Mutating a nanobody against a winged helix-turn-helix regulator

The target, a winged helix-turn-helix transcriptional regulator from an unclassified Romboutsia, or possibly one domain of it: MKVNINVLGLDVNRDIDEIRIYHLIMQLIYKYDELEVSVALRELAEYTNLSLKKVRRIVDKLEQMEIIEIKRGKGKGSANTYKLKMD

The starting nanobody: QVQLVESGGGLVQAGGSLRLSCAASGFTIGDAIVWWYRQAPGKEREWVAAISKRRGRTWYADSVKGRFTISRDNAKNTVYLQMNSLKPEDTAVYYCNVFRRDSSGQFLFYWGQGTQVTVSA

The site centred on a target helix bearing His23, Met26, Gln27 and Tyr30, followed by a loop with Asp33, Glu34 and Leu35. The nanobody's CDR2 met that acidic loop, while CDR3 covered the helix and reached the target's N-terminal residues and its hydrophobic Leu84 and Met86. Both chains are numbered sequentially, without an antibody numbering scheme.

Every structure here, and every gain, loss or lack of change, was computed rather than measured. Each mutant was built on and compared with the reference, the best design up to that point, which was initially the starting nanobody.

Mutant 1. Lys53 to Arg in CDR2 was predicted to leave the stability of the complex about the same. Like lysine, arginine lay against target Tyr30 and Asp33, hydrogen-bonded to the Tyr30 backbone and formed a salt bridge with Asp33. Either long, positive side chain apparently served. The reference kept lysine.

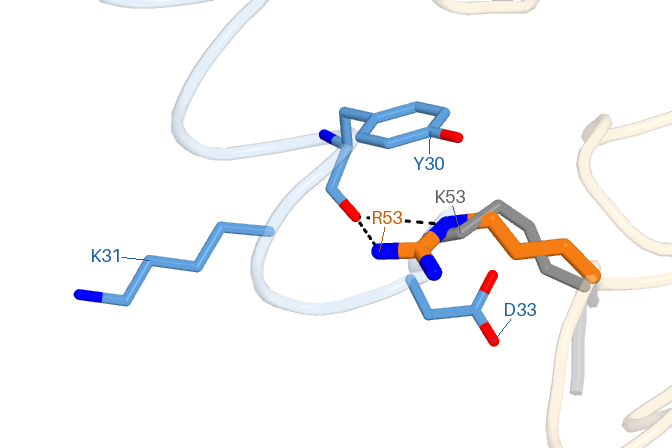
Lys53 to Arg beside target Tyr30, Lys31 and Asp33, with the old side chain gray, the new one orange and target residues blue. Throughout, dashed lines are the polar contacts of just the one model drawn; only those that persist from model to model count as bonds in the text.

Mutant 2. Changing Asp31 to Glu in CDR1 had no appreciable predicted effect and was not adopted. This position hydrogen-bonded to target Tyr30 through its own backbone, which a longer side chain could presumably leave undisturbed. Binder Arg54 gained a hydrogen bond to the backbone of target Lys31, without evident benefit.

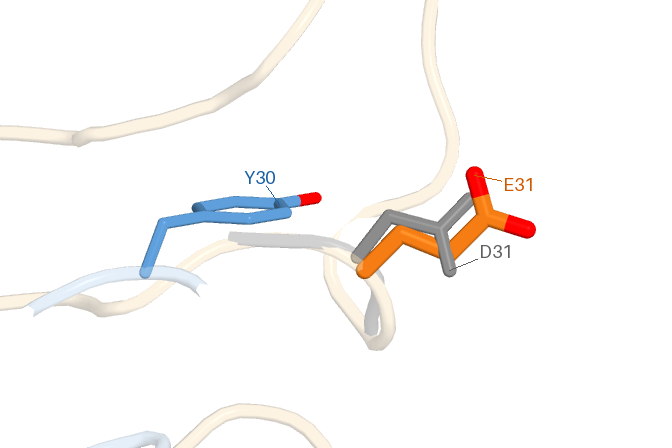
Asp31 to Glu, with target Tyr30.

Mutant 3. Arg101 to Trp in CDR3 was predicted to destabilize the complex severely. The arginine had rested against target Tyr30, whereas the mutant could not be placed reliably on the target. A flexible cation suits an aromatic ring, and the rigid, neutral indole may have been a poor substitute.

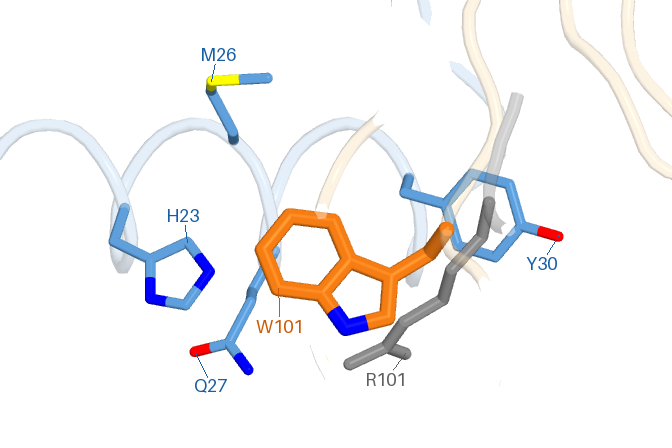
Arg101 to Trp near target His23, Met26, Gln27 and Tyr30.

Mutant 4. Together, Asp31 to Ile, Lys53 to Trp, Arg57 to Ala and Arg101 to Leu greatly destabilized the predicted complex. No dependable binding mode emerged. The mutations removed the charges that had paired binder 53 with target Asp33 and binder 57 with target Glu34, along with the arginine on target Tyr30, but their separate costs could not be resolved.

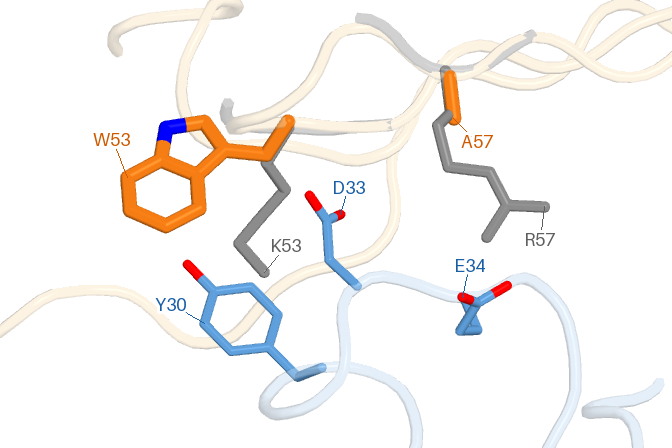
Lys53 to Trp and Arg57 to Ala, superposed on the reference pose, with target Tyr30, Asp33 and Glu34.

Mutant 5. For Asp31 to Trp, Arg57 to Val, Arg100 to Lys and Arg101 to Val, the prediction was a large destabilization. The nanobody's placement became uncertain. Arg100 had only grazed target Tyr30, so losing Arg101 from that ring, or the Arg57 salt bridge, seemed a likelier cause, though none was isolated.

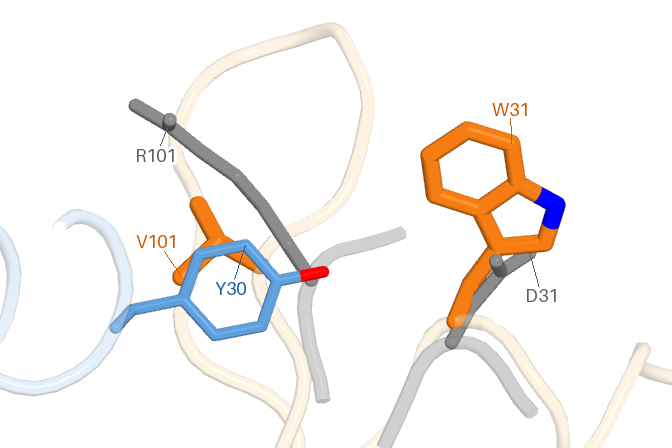
Arg101 to Val and Asp31 to Trp beside target Tyr30.

Mutant 6. Arg55 to Ser, Phe99 to Tyr, Phe107 to Gln and Phe109 to Leu were jointly predicted to destabilize the complex strongly. Arg55 had lacked a lasting partner, but the CDR3 phenylalanines had converged on target Met26 and covered the surrounding surface. Making that cluster smaller and more polar may explain why no trustworthy complex was obtained.

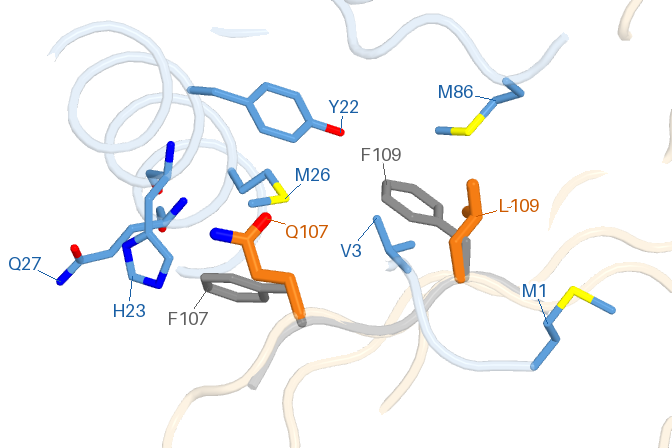
Phe107 to Gln and Phe109 to Leu, superposed on the reference pose, with target Met1, Val3, Tyr22, His23, Met26, Gln27 and Met86.

Mutant 7. Combining Trp35 to Ile, Arg100 to Ser, Gln106 to Asn and Leu108 to Glu was predicted to destabilize the complex. Binder Ile35, in CDR1, still touched target Met86 but no longer reached target Leu35, and positions 100 and 106 remained marginal. Glu108 added a salt bridge to target Lys2, yet the set as a whole fared worse. The contacts did not identify the cause.

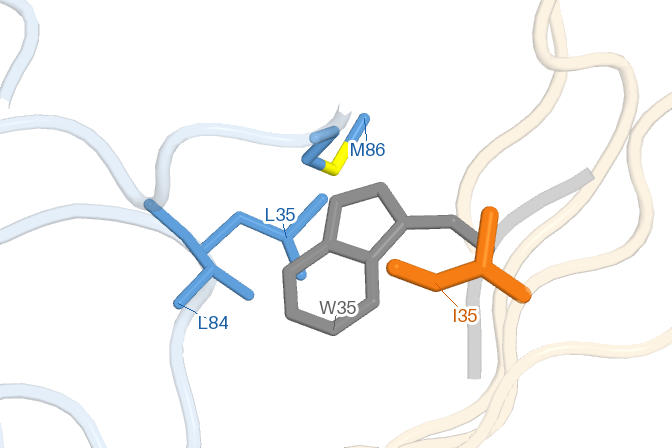
Trp35 to Ile near target Leu35, Leu84 and Met86.

Mutant 8. With Ile33 to Asn in CDR1, the modelled complex was heavily destabilized. The isoleucine had lain against target Asp33, and its replacement left no credible docking arrangement. Although its partner was charged, this position probably needed a nonpolar side chain to fit against the target loop.

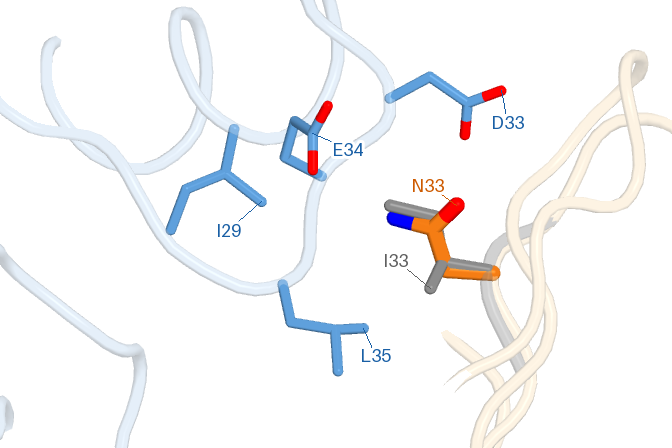
Ile33 to Asn, superposed on the reference pose, with target Ile29, Asp33, Glu34 and Leu35.

Mutant 9. Lys53 to Ile was predicted to destabilize the complex sharply. No binding geometry could be trusted. A short, branched hydrocarbon offers neither a charge for target Asp33 nor a side-chain donor for the backbone of target Tyr30, which plausibly accounts for the loss.

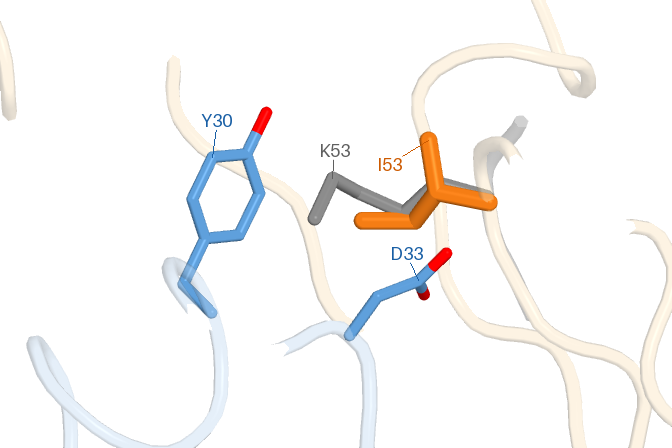
Lys53 to Ile, with target Tyr30 and Asp33.

Mutant 10. Phe109 to Trp in CDR3 was essentially neutral for predicted stability and was set aside. The indole kept contact with target Leu84 and Met86 but gave up Val3 and Met26. This hydrophobic patch seemed to tolerate a larger ring without rewarding it.

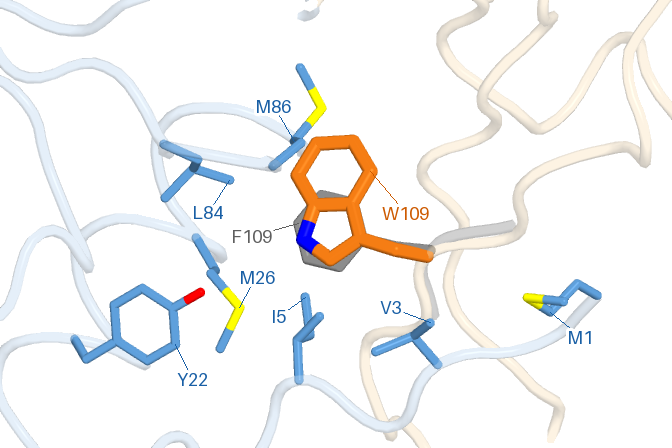
Phe109 to Trp among target Met1, Val3, Ile5, Tyr22, Met26, Leu84 and Met86.

Mutant 11. Replacing Lys53 with Pro led to a major predicted destabilization. The nanobody no longer docked convincingly. Proline lacks both the amino group that had engaged target Tyr30 and Asp33 and a backbone NH, and it may also have distorted CDR2.

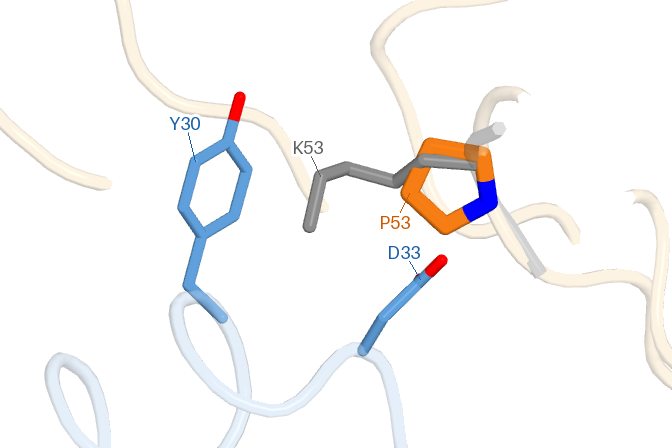
Lys53 to Pro, superposed on the reference pose, with target Tyr30 and Asp33.

Mutant 12. Lys53 to Gln was predicted to destabilize the complex by a wide margin. Glutamine can donate hydrogen bonds, but it is shorter than lysine and cannot form the salt bridge to target Asp33. The absence of a reliable complex suggested that polarity alone was insufficient.

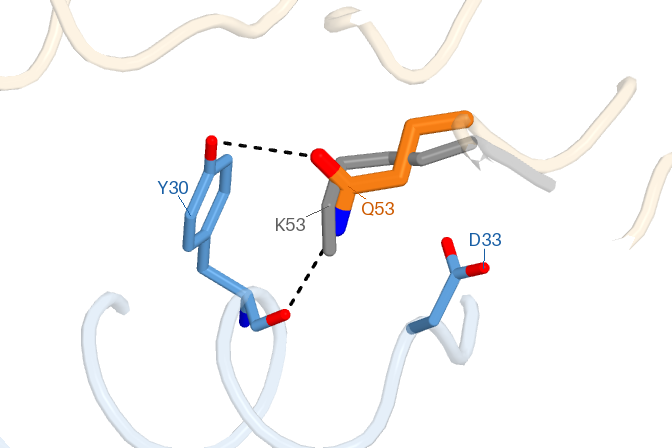
Lys53 to Gln beside target Tyr30 and Asp33.

Mutant 13. When Phe99 in CDR3 became Val, the computed complex was severely destabilized. The ring had spanned target Met26, Tyr30 and Leu84, linking the helix to the strand, and without it the docking was unresolved. Valine is hydrophobic too, but was probably too small to fill that space.

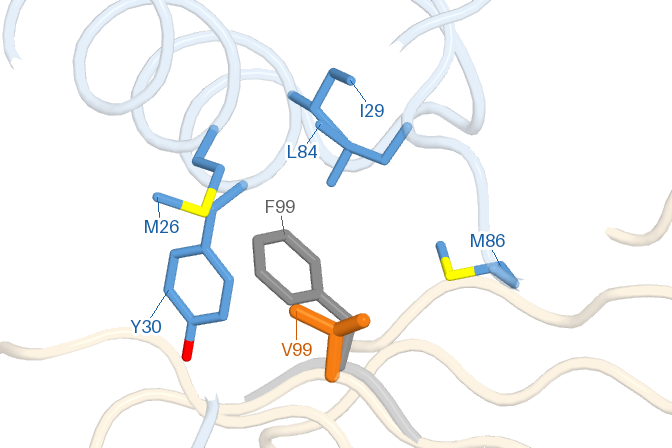
Phe99 to Val, superposed on the reference pose, with target Met26, Ile29, Tyr30, Leu84 and Met86.

Mutant 14. Trp35 to Met was predicted to stabilize the complex, and this mutant became the reference. Methionine kept the contact with target Met86 and lost that with target Leu35. Meanwhile binder Arg55 settled against target Asp33, hydrogen-bonding to it through its own backbone, and formed a salt bridge with Glu34. A slimmer, unbranched side chain may have let CDR2 seat more closely. Isoleucine had also lost Leu35, so that loss alone was unlikely to explain either outcome.

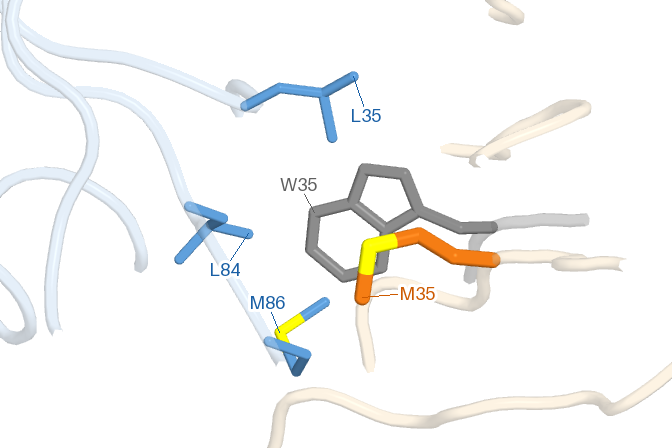
Trp35 to Met near target Leu35, Leu84 and Met86.

Mutant 15. The combination of Arg55 to Tyr, Trp59 to Val, Phe107 to Leu and Tyr110 to Val was predicted to destabilize the complex drastically. Its orientation on the target was undetermined. It removed the new Arg55 salt bridge and the rings that had covered target Glu34 and Leu35 (Trp59), the helix (Phe107), and Met1 and Lys2 (Tyr110). Any of these could have contributed.

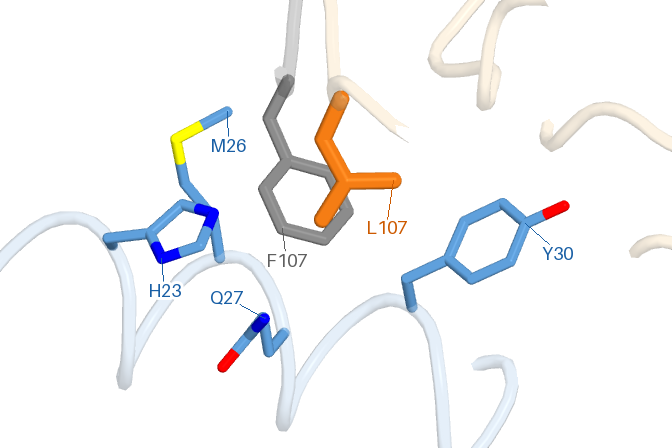
Phe107 to Leu, with target His23, Met26, Gln27 and Tyr30.

Mutant 16. Lys53 to Arg, Arg57 to Ala, Leu108 to Tyr and Tyr110 to Asn together stabilized the predicted complex, and all were carried into the new reference. Arg53 preserved the lysine's interactions, and Tyr108 lay against target Lys2 as leucine had. Ala57 gave up its salt bridge to target Glu34, perhaps affordably because Arg55 now supplied one, and Asn110 only brushed target Met1.

Elsewhere, binder Arg55 gained a hydrogen bond to the target Asp33 backbone and Phe99 reached target Ile29, while binder Tyr37 left target Met86 and Phe109 lost a backbone hydrogen bond to target Val3. No single mutation could be credited, and Lys53 to Arg had been neutral alone.

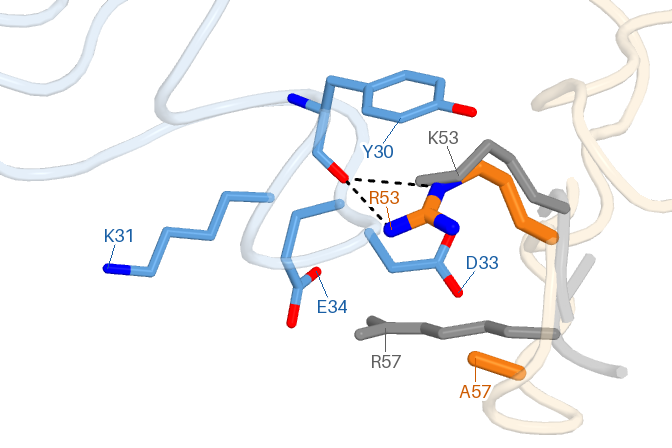
Lys53 to Arg and Arg57 to Ala beside target Tyr30, Lys31, Asp33 and Glu34.

Mutant 17. Ile33 to Leu made little difference to predicted stability, so isoleucine stayed. The contact shifted from target Asp33 to Glu34. Taken with the asparagine result, this suggested that nonpolar character mattered more here than the exact branching.

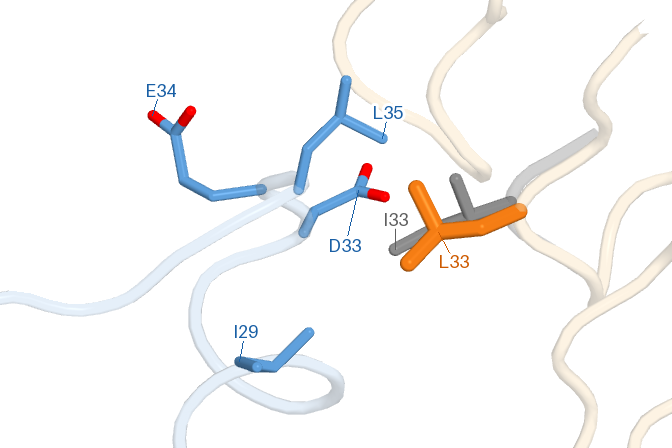
Ile33 to Leu near target Ile29, Asp33, Glu34 and Leu35.

Mutant 18. Phe109 to Ile was predicted to stabilize the complex and gave the next reference. Isoleucine kept target Val3 and Met86, while the Leu84 contact and a backbone hydrogen bond to target Met1 disappeared. Binder Tyr37 and Asn97 now closed on target Met86, and framework Trp111 hydrogen-bonded to its backbone. The compact side chain probably made room for these neighbours. Leucine here had been tried only alongside other mutations, so it offered no clean comparison.

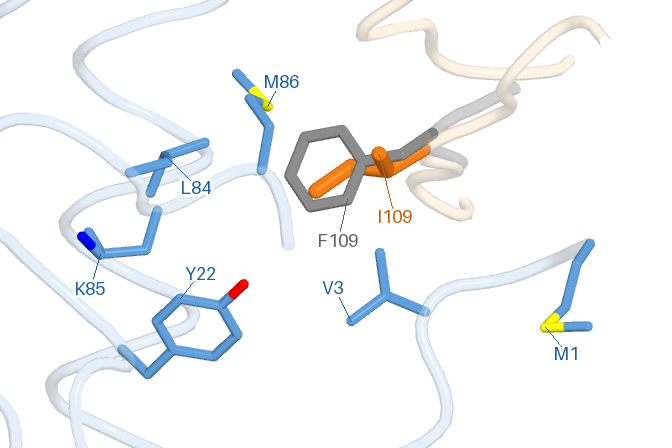
Phe109 to Ile among target Met1, Val3, Tyr22, Leu84, Lys85 and Met86.

Mutant 19. Met35 to Trp, Arg53 to Trp, Arg101 to Lys and Tyr108 to Leu were together predicted to destabilize the complex, and the reference stood. Trp53 still hydrogen-bonded to target Asp33 and the Tyr30 backbone but lacked the salt bridge, so charge there was not indispensable for docking in this background. Lys101 stayed on target Tyr30, Leu108 lost target Met1, and binder Trp35 regained target Leu35 as Trp47 lost it. Around target Asp33, binder Ser52 and Arg54 gained contact while Ile33 and Arg55 drew back. The lost charge and the reversal at position 35 were plausible, but unseparated, causes.

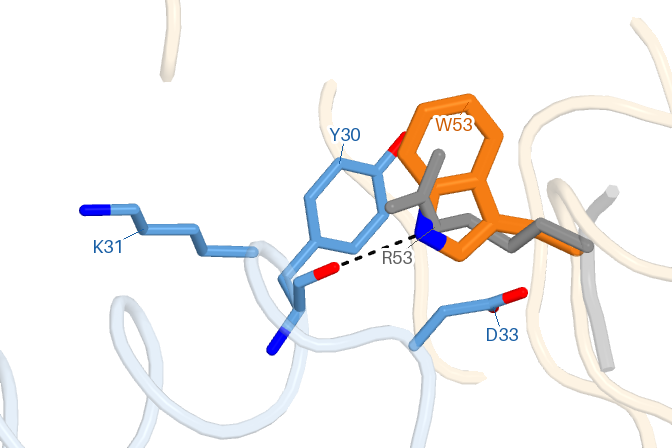
Arg53 to Trp beside target Tyr30, Lys31 and Asp33.

The best design overall was mutant 18, carrying Met35, Arg53, Ala57, Tyr108, Ile109 and Asn110. Its interface was modelled with confidence, and it was predicted to form a far more stable complex than the starting nanobody.

Its sequence: QVQLVESGGGLVQAGGSLRLSCAASGFTIGDAIVMWYRQAPGKEREWVAAISRRRGATWYADSVKGRFTISRDNAKNTVYLQMNSLKPEDTAVYYCNVFRRDSSGQFYINWGQGTQVTVSA

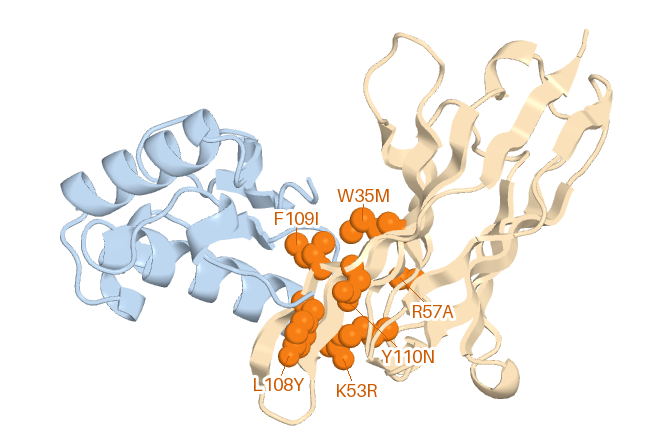
The final complex, with the target pale blue, the binder pale orange and side chains that differ from the start shown as orange spheres.

At the target's acidic loop, the predictions favored long, positive side chains: Lys or Arg at binder 53 for Asp33 and the Tyr30 backbone, with Arg55 meeting Glu34 in the best design. Arg57 could be spared once Arg55 was engaged. Beside these charges they favored a nonpolar Ile or Leu at binder 33.

On the target helix, they favored keeping Phe99 over Met26 and Tyr30, and Arg101 against Tyr30. Phe107 also covered much of this helix, although it was never mutated alone. Around target Met86, moderately sized hydrophobic residues, Met35 and Ile109, did better than the aromatics they replaced, apparently by letting neighbouring residues approach.

The changes to avoid, by these predictions, were an uncharged residue at binder 53, a polar one at 33, a small one at 99 and tryptophan at 101. Removing several interface rings or charges at once generally fared badly, and an added salt bridge or hydrogen bond did not in itself guarantee a more stable modelled complex.